A leucine flanked by an aspartate and an arginine marks one helix of the target, a STAS domain-containing protein from Klenkia (the sequence may be a single domain of it). The binder is a nanobody that sits against this helix. Nothing here was measured: every structure and outcome comes from structure prediction.

Target sequence: MHEPIEHAAGRSDEGPEAHEPHLDCPLAEDPETGRPDGVPVDGVSVPGGSITTVAGTLVLSGDVGTDLCLAFRAADRRLDGVDCIDGRRVSFLGSPGLSLLAEVARVRGTGVPLWASRAALRPLRLSGLDRLFDVRPVG

Starting nanobody: QVQLQESGGGLVQAGGSLRLSCKASGIVFLIDATTWYRQAPGKERELVALIFRSGRTVTVDSVKGRFTISRDNVQNTVYLEMNNLKPEDTAVYYCNAYVEREDRRYWGQGTQVTVSS

Folding the sequences together gives this model.
């Protein structure tokens, strides 16, 4: 039995190939309270990291490596609803995490906004994937 | 090909315990992760606990300390031991096996857990 939920495809994308610096990607600040820490609204956590989706934002935290990405893929989460990527809390971005991001670009096309921690920025640049996203460094 | 059969659900009073079983058959050595999910009426299916091929486990915070996932490699069975059950744990519990090589997911039919006050 598969999850029947698909994200709406009706969000507007800009016509030009380059995304505007303006955010159609609102980042949630620390929520006031009440949101479960381990597995927020839609997502998966392993020791050291998490991948969640909040209102079309794919939120990556911590160690985005083999175990986390395997857990995410086992959950069969759809990527066609991803409008932006919040990687501000990524402490490590391994090859499986880069592969996941490449899949987002394949499904959504180029220019998806991606907020990148310092730890995520270097692997993105070394792999060339930074050219497929609107990368927004943090810090 | 992998087939999964859940068992062990039922009706239990709050504070009680159940152990769910997920017996795998077929080409079980291909399984990279086995996951327990639950779905309460009118709610989305949510991950509860996961065990990797390596034996590492993950349990969501809402059930951490109360639920334990484990595996018996001789019986090819993954267990979810549920203690101190609460009415909010009431749901159909599903077992899932993920085979990364195929990018394929196998589901059991589910087992009902009902926790009464």
């Amino acid at each position: 039995m598969h999850e029947p939920i698909e994200h709406a495809a009706g969000r507007s994308d800009e016509g030009p190939e380059a995304h505007e610096p303006h955010l159609d990607c609102p980042l949630a600040e620390d929520p006031e309270t009440g949101r479960p820490d381990g597995v927020p609204v839609d997502g998966v956590s392993v020791p050291g990291g998490s991948i969640t989706t909040v209102a079309g934002t794919l939120v990556l935290s911590g160690d985005v490596g083999t175990d986390l990405c395997l857990a995410f893929r086992a959950a069969d989460r759809r990527l066609d609803g991803v409008d932006c990527i919040d990687g501000r809390r990524v402490s490590f971005l391994g090859s499986p995490g880069l592969s996941l991001l490449a899949e987002v670009a394949r499904v959504r096309g180029t220019g998806v906004p991606l907020w990148a921690s310092r730890a995520a920025l270097r692997p993105l640049r070394l792999s060339g994937l930074d050219r497929l996203f609107d990368v927004r460094p943090v810090g | 090909q992998v087939q999964l059969q859940e068992s062990g659900g039922g009706l239990v009073q709050a504070g009680g315990s159940l152990r769910l079983s997920c017996k795998a058959s077929g080409i079980v050595f291909l399984i990279d992760a086995t996951t327990w999910y639950r779905q309460a009426p009118g709610k989305e299916r949510e991950l509860v606990a996961l065990i990797f091929r390596s034996g590492r486990t993950v349990t969501v915070d809402s059930v951490k300390g109360r639920f334990t996932i484990s595996r018996d490699n001789v019986q090819n069975t993954v267990y979810l031991e549920m203690n101190n059950l609460k009415p909010e744990d009431t749901a159909v519990y599903y077992c899932n096996a993920y085979v990364e090589r195929e990018d394929r997911r196998y589901w059991g039919q589910g087992t009902q857990v009902t926790v009464s006050s």

Numbering is sequential along each chain and follows no antibody scheme. All mutations are in the nanobody.

In the starting model, the target's Leu70 is surrounded by the nanobody's Asp32 (CDR1), Phe52 (CDR2), and Tyr98 and Glu100 (CDR3). To either side, the nanobody's Arg56 and Arg105 form salt bridges with the target's Asp67 and Asp76, respectively. This design is the first running best.

## Variant 1: F52W, V58G

With F52W and V58G, the variant ranks far worse than the running best. In CDR2, Phe52 rests on the target's Asp67, Leu70 and Ala71, and Val58 on its Val46. Tryptophan may crowd the helix while glycine strips away a hydrophobic contact, but the model cannot place the variant reliably.

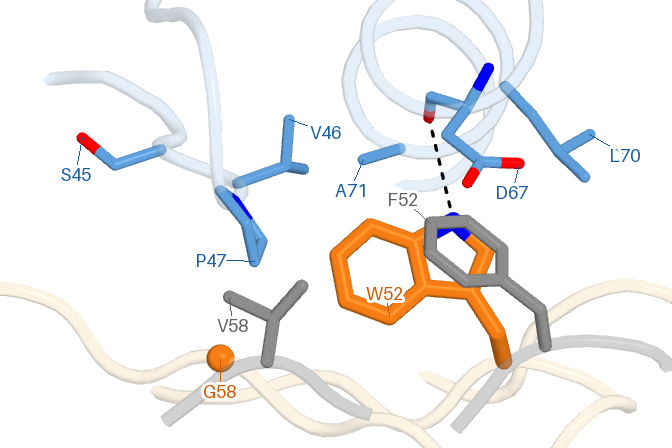
F52W and V58G near the target's Val46, Asp67, Leu70 and Ala71, with old side chains gray, new ones orange and target residues blue. Here and below, any dashes link polar atoms that lie close in one sampled model; some don't hold up in repeat predictions, and the text doesn't count them.

## Variant 2: R56I, Y98R

R56I and Y98R give a much lower predicted affinity. Isoleucine cannot keep Arg56's salt bridge to the target's Asp67. Tyr98 lies across the target's Leu70, Arg73 and Ala74, so its replacement could bring two positive charges together. No dependable pose emerges to separate these effects.

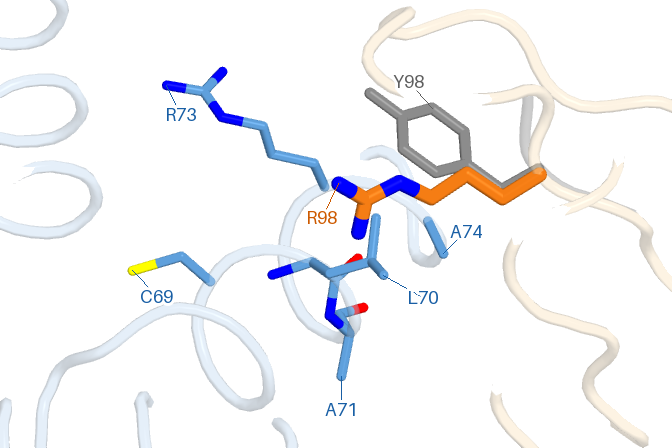
Y98R, laid onto the earlier pose, beside the target's Leu70, Arg73 and Ala74.

## Variant 3: D32A, R56N

The pair D32A and R56N ranks worse. Alanine offers the target's Leu70 less surface than Asp32 does, and asparagine has no charge to pair with the target's Asp67. The binding mode is uncertain, and either change could be responsible.

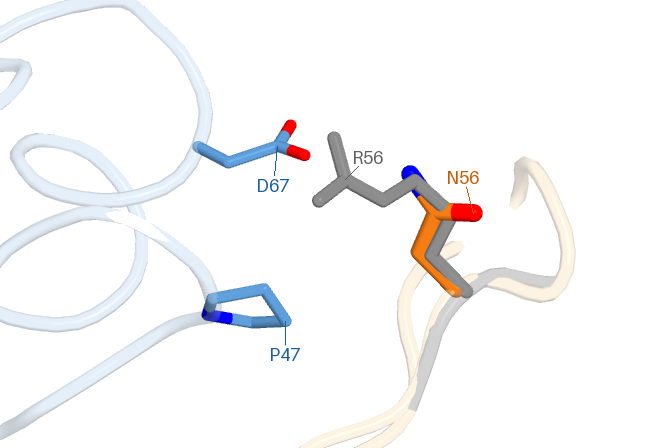
R56N, laid onto the earlier pose, near the target's Pro47 and Asp67.

## Variant 4: R56G, Y98W

Combining R56G with Y98W lowers predicted affinity sharply. Glycine removes the side chain that reaches the target's Asp67. Tryptophan keeps position 98 aromatic, but its double ring may fit poorly over the target's Leu70 and Ala74. The model offers no trustworthy complex in which to check this.

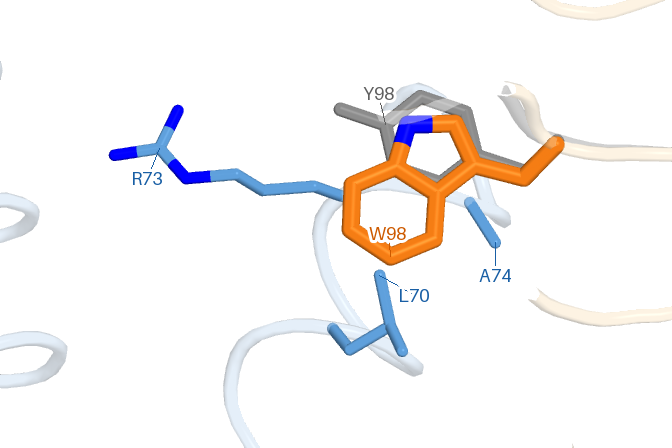
Y98W, laid onto the earlier pose, against the target's Leu70, Arg73 and Ala74.

## Variant 5: D32N, F52M, Y98H

This variant carries D32N, F52M and Y98H, and ranks far worse. All three positions border the target's Leu70: one loses its charge, one its ring, and one takes a smaller, more polar ring. That may disturb the leucine's surroundings too much, though the pose is too uncertain to say which change matters.

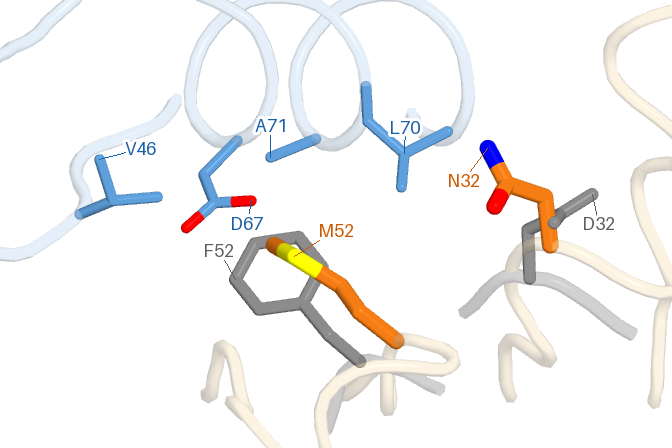
F52M and D32N near the target's Asp67, Leu70 and Ala71.

## Variant 6: Y98W, R105K

Predicted affinity is far lower with Y98W and R105K. Besides pairing with the target's Asp76, Arg105 hydrogen-bonds to the backbone of its Arg73 and Ala74. Lysine keeps the charge but lacks arginine's broad spread of donors. Tryptophan again enlarges position 98, and the resulting complex is unresolved.

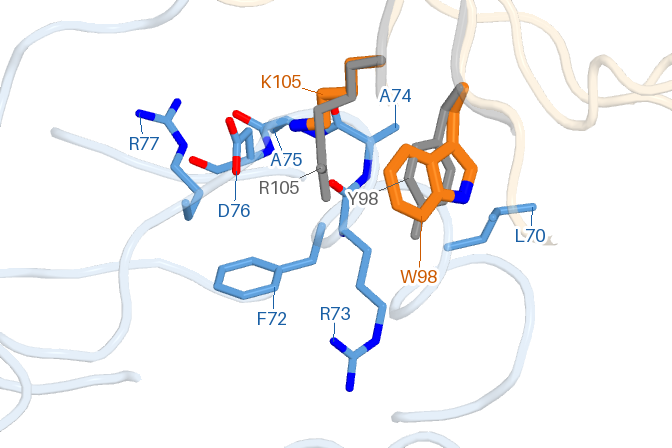
Y98W and R105K, laid onto the earlier pose, near the target's Leu70, Arg73, Ala74 and Asp76.

## Variant 7: D32S, Y98N

D32S together with Y98N ranks below the running best. Both shorten side chains that touch the target's Leu70, and asparagine puts a polar amide where a ring covered the helix. Lost packing is a plausible cause, although no reliable pose shows it.

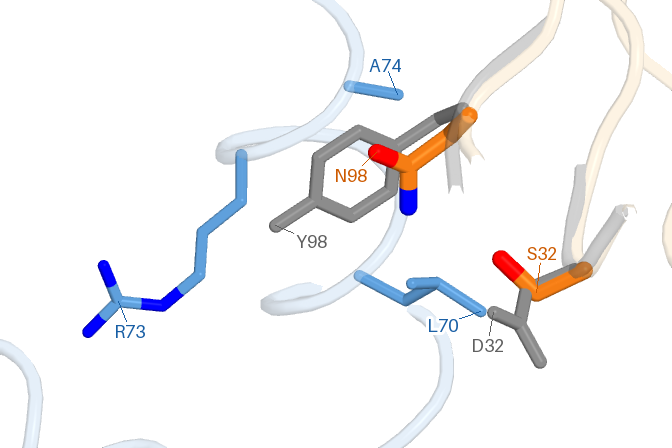
Y98N and D32S, laid onto the earlier pose, near the target's Leu70, Arg73 and Ala74.

## Variant 8: F52Y, Y98W

The aromatic swaps F52Y and Y98W rank far worse. One adds a hydroxyl beside the target's Asp67 and Ala71, the other a wider ring over its Ala74, and the model settles on no clear placement. Y98W now appears in three poor variants with different partners, which casts suspicion on it without isolating it.

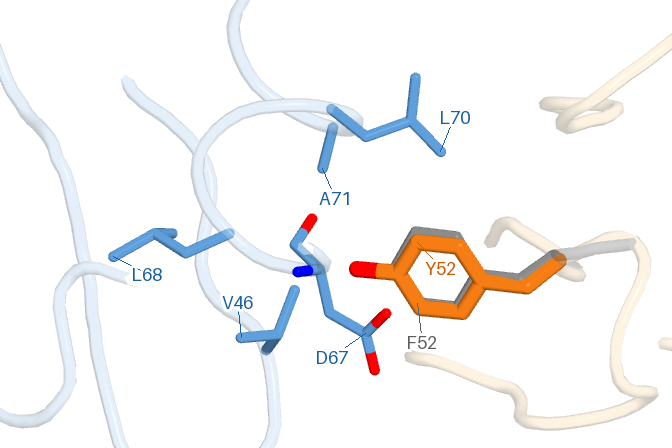
F52Y, laid onto the earlier pose, beside the target's Asp67, Leu70 and Ala71.

## Variant 9: L50E, T57S, Y98N

With L50E, T57S and Y98N, predicted affinity falls a long way. Leu50 in CDR2 touches the target's Ala71, whose methyl group offers a glutamate nothing to offset burying its charge. Thr57 has no steady contact to lose, while position 98 again gives up its ring. The new contacts cannot be read with confidence.

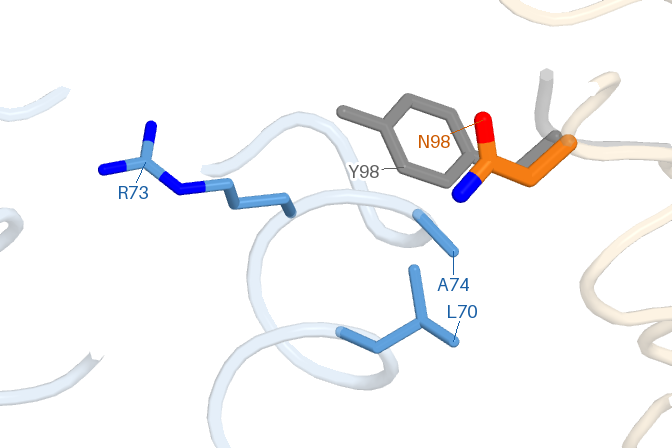
Y98N, laid onto the earlier pose, facing the target's Leu70, Arg73 and Ala74.

## Variant 10: F52N, N96V, Y98I

F52N, N96V and Y98I leave the variant ranked far worse. Asn96 in CDR3 only grazes the target's Ala74, whereas the other two mutations remove both rings flanking its Leu70. Isoleucine is hydrophobic but may lack the flat reach of a ring. Without a firm pose, this remains conjecture.

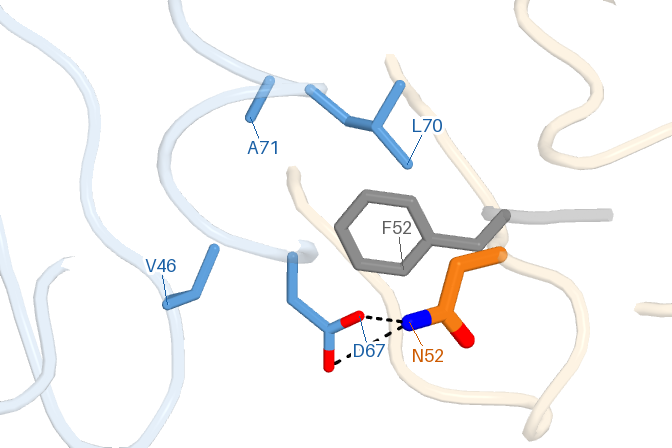
F52N near the target's Asp67, Leu70 and Ala71.

## Variant 11: F52M, N96Q, Y98F

The combination of F52M, N96Q and Y98F ranks better. Met52 stays on the target's Asp67 and Leu70 but loses its Ala71. Gln96, one carbon longer than asparagine, now hydrogen-bonds to the backbone of the target's Ala74. Phe98 covers the same residues as tyrosine, suggesting that the hydroxyl is dispensable.

Elsewhere, the nanobody's Glu100 leaves the target's Leu70 and joins Asp103 in forming salt bridges to the target's Arg73. The framework's Tyr37 loses its packing on the target's Ala75. The new polar contacts may explain the gain, but no one mutation can take the credit. All three carry forward in the new running best.

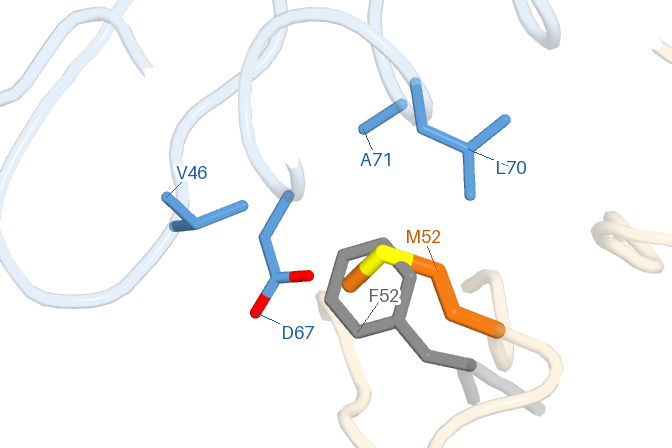
F52M beside the target's Asp67, Leu70 and Ala71.

## Variant 12: M52L, R105H

Adding M52L and R105H raises predicted affinity. Leu52 regains the target's Ala71 while holding its Asp67 and Leu70, and the nanobody's Glu100 returns to that leucine.

In the running best, Arg105 pairs with the target's Asp76 but also sits near its like-charged Arg73. His105 gives up the salt bridge and escapes the repulsion. It hydrogen-bonds to the backbone of the target's Ala74 as well as Arg73, and packs against Ala74 and Asp76. A closer fit at either position could account for the improvement, and this variant becomes the running best.

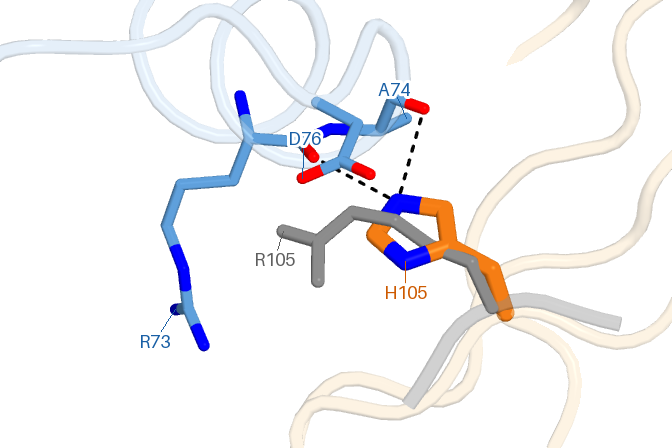
R105H among the target's Arg73, Ala74 and Asp76.

## Variant 13: D32E, S54P

D32E paired with S54P ranks far worse. Glu32 touches the target's Leu70 as aspartate does, but the nanobody's Glu100 slips off it. In CDR2, Ser54 hydrogen-bonds to the target's Asp67, while Pro54 makes no steady contact. Proline has no donor and restricts the loop's backbone, making it the likelier cause, though it is not tested alone.

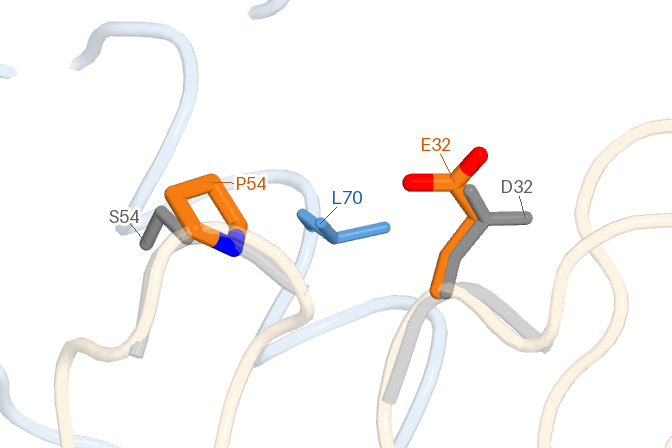
D32E and S54P, with the old binder laid onto the new pose and the target's Leu70 drawn.

## Variant 14: E100D, D103N

Predicted affinity is about the same with E100D and D103N. The shorter Asp100 keeps the contact with the target's Leu70 and the salt bridge to its Arg73, but no longer packs along that arginine. Asn103 replaces a salt bridge to the same residue with a hydrogen bond. One acid and a neutral polar partner appear to suffice, and the running best stays.

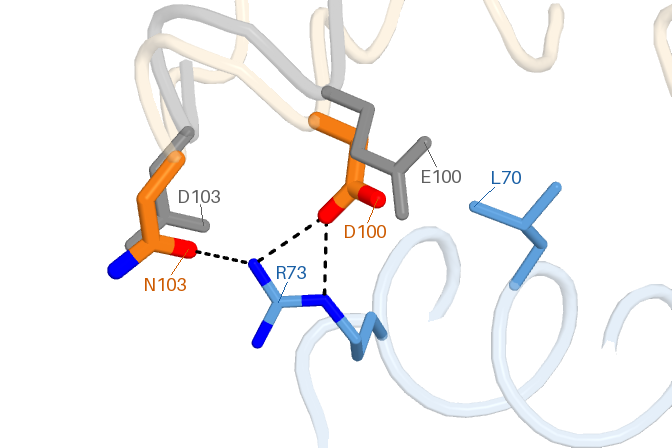
E100D and D103N near the target's Leu70 and Arg73.

## Variant 15: R56V, V58Y

With R56V and V58Y, the variant ranks far better. In the running best, Arg56 lies along the target's Val46, Pro47 and Asp67, forming a salt bridge with the last. Val56 keeps only the Val46 contact. Val58 touches just the target's Ser45, whereas Tyr58 stretches over its Gly43, Val44 and Ser45 and hydrogen-bonds to the Gly43 backbone.

Glycine leaves a strand's backbone accessible, which plausibly suits a flat ring tipped with a hydroxyl. The two mutations are not separated, but the Arg56 salt bridge is evidently dispensable here, so its loss need not explain the poor rankings of variants 2 to 4. Both mutations enter the running best.

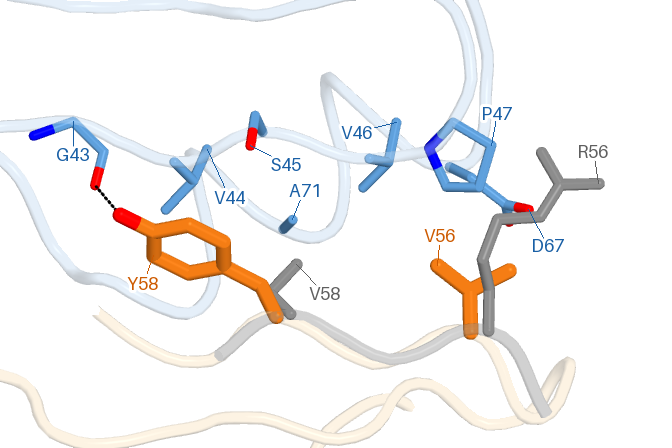
R56V and V58Y beside the target's strand from Gly43 to Val46, with Pro47 and Asp67 nearby.

## Variant 16: L50I, T57K

L50I and T57K leave the ranking essentially unchanged. Ile50 packs on the target's Ala71 as leucine does, and Lys57, like threonine, only brushes its Ser45. Position 50 seems to accept either aliphatic shape, and position 57 appears peripheral. Neither mutation is kept.

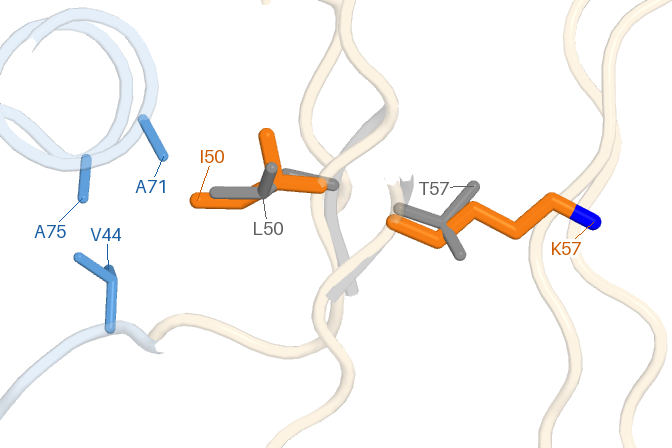
L50I and T57K near the target's Val44, Ala71 and Ala75.

## Variant 17: D32F, A33V, F98N

Predicted affinity drops steeply with D32F, A33V and F98N. The CDR1 mutations add bulk where Asp32 meets the target's Leu70 and Ala33 skims its Ala74. Asparagine removes the ring that spans both. Crowding and lost packing are each possible, and the model gives no credible pose to decide between them.

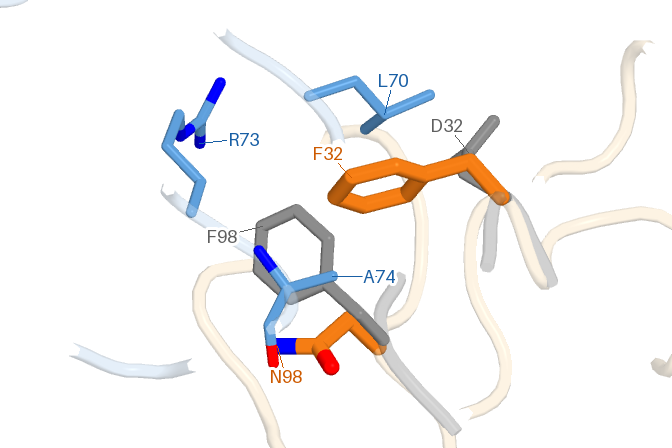
D32F and F98N, laid onto the earlier pose, near the target's Leu70, Arg73 and Ala74.

## Variant 18: F98Q, E100D

A variant with F98Q and E100D ranks far worse, and its placement is unreliable. Phe98 and Glu100 both lie against the target's Leu70 and Arg73. Because E100D is tolerated in variant 14, albeit with a different partner, suspicion falls mainly on F98Q. A flexible amide is probably a poor substitute for the ring.

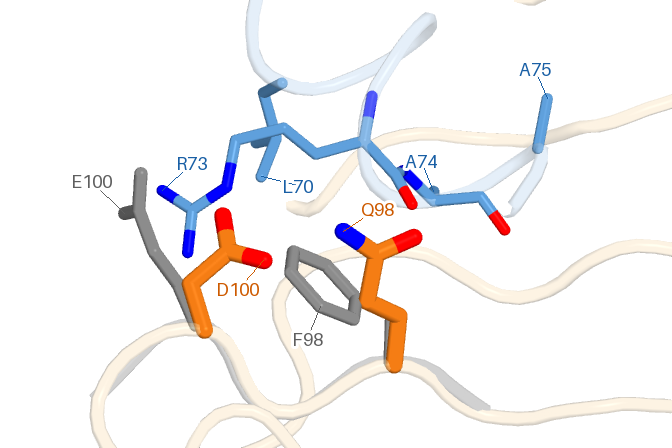
E100D and F98Q, laid onto the earlier pose, near the target's Leu70, Arg73 and Ala74.

## The overall best

Variant 15 is the overall best. It ranks far better than the start, and its interface is predicted with confidence. Relative to the starting nanobody, it carries F52L, R56V, V58Y, N96Q, Y98F and R105H.

Final nanobody: QVQLQESGGGLVQAGGSLRLSCKASGIVFLIDATTWYRQAPGKERELVALILRSGVTYTVDSVKGRFTISRDNVQNTVYLEMNNLKPEDTAVYYCQAFVEREDRHYWGQGTQVTVSS

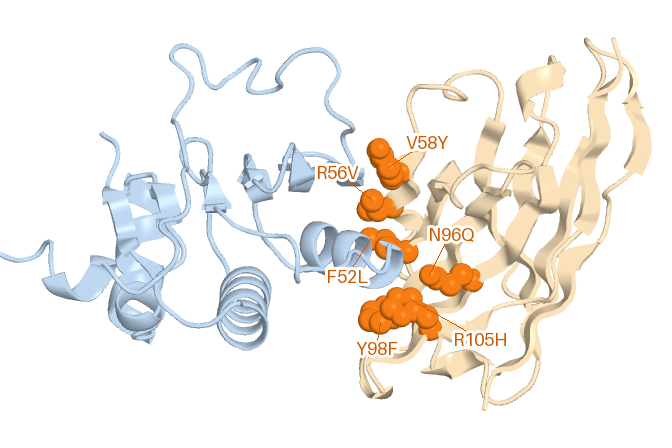
The whole final complex, with the target pale blue, the nanobody pale orange and the side chains that differ from the start as orange spheres.

## What this target wants

The predictions favor close, moderately sized hydrophobic cover over the target's Leu70, Ala71 and Ala74. On the nanobody, that means phenylalanine at 98, leucine at 52, and leucine or isoleucine at 50. Asp32 borders this patch, and no variant that replaces it improves the ranking.

Around that core, they favor hydrogen bonds to the target's backbone: Tyr58 to Gly43, Gln96 to Ala74, His105 to Arg73 and Ala74, and the framework's Tyr37 to Ala75. The largest predicted gain comes with Tyr58 lying along the target's strand and Val56 against its Val46.

Among the target's charged residues, Arg73 is well served by an acid at nanobody position 100 and an acid or amide at 103, and Asp67 by a hydrogen bond from the nanobody's Ser54. The starting salt bridges from positions 56 and 105 can both be given up.

The predictions argue most consistently against anything but phenylalanine or tyrosine at 98, among the residues tried. They also disfavor variants with proline at 54, glutamate at 50, glycine at 58, or tryptophan, tyrosine or asparagine at 52. Each of these appears alongside other mutations, so they are cautions and not isolated effects.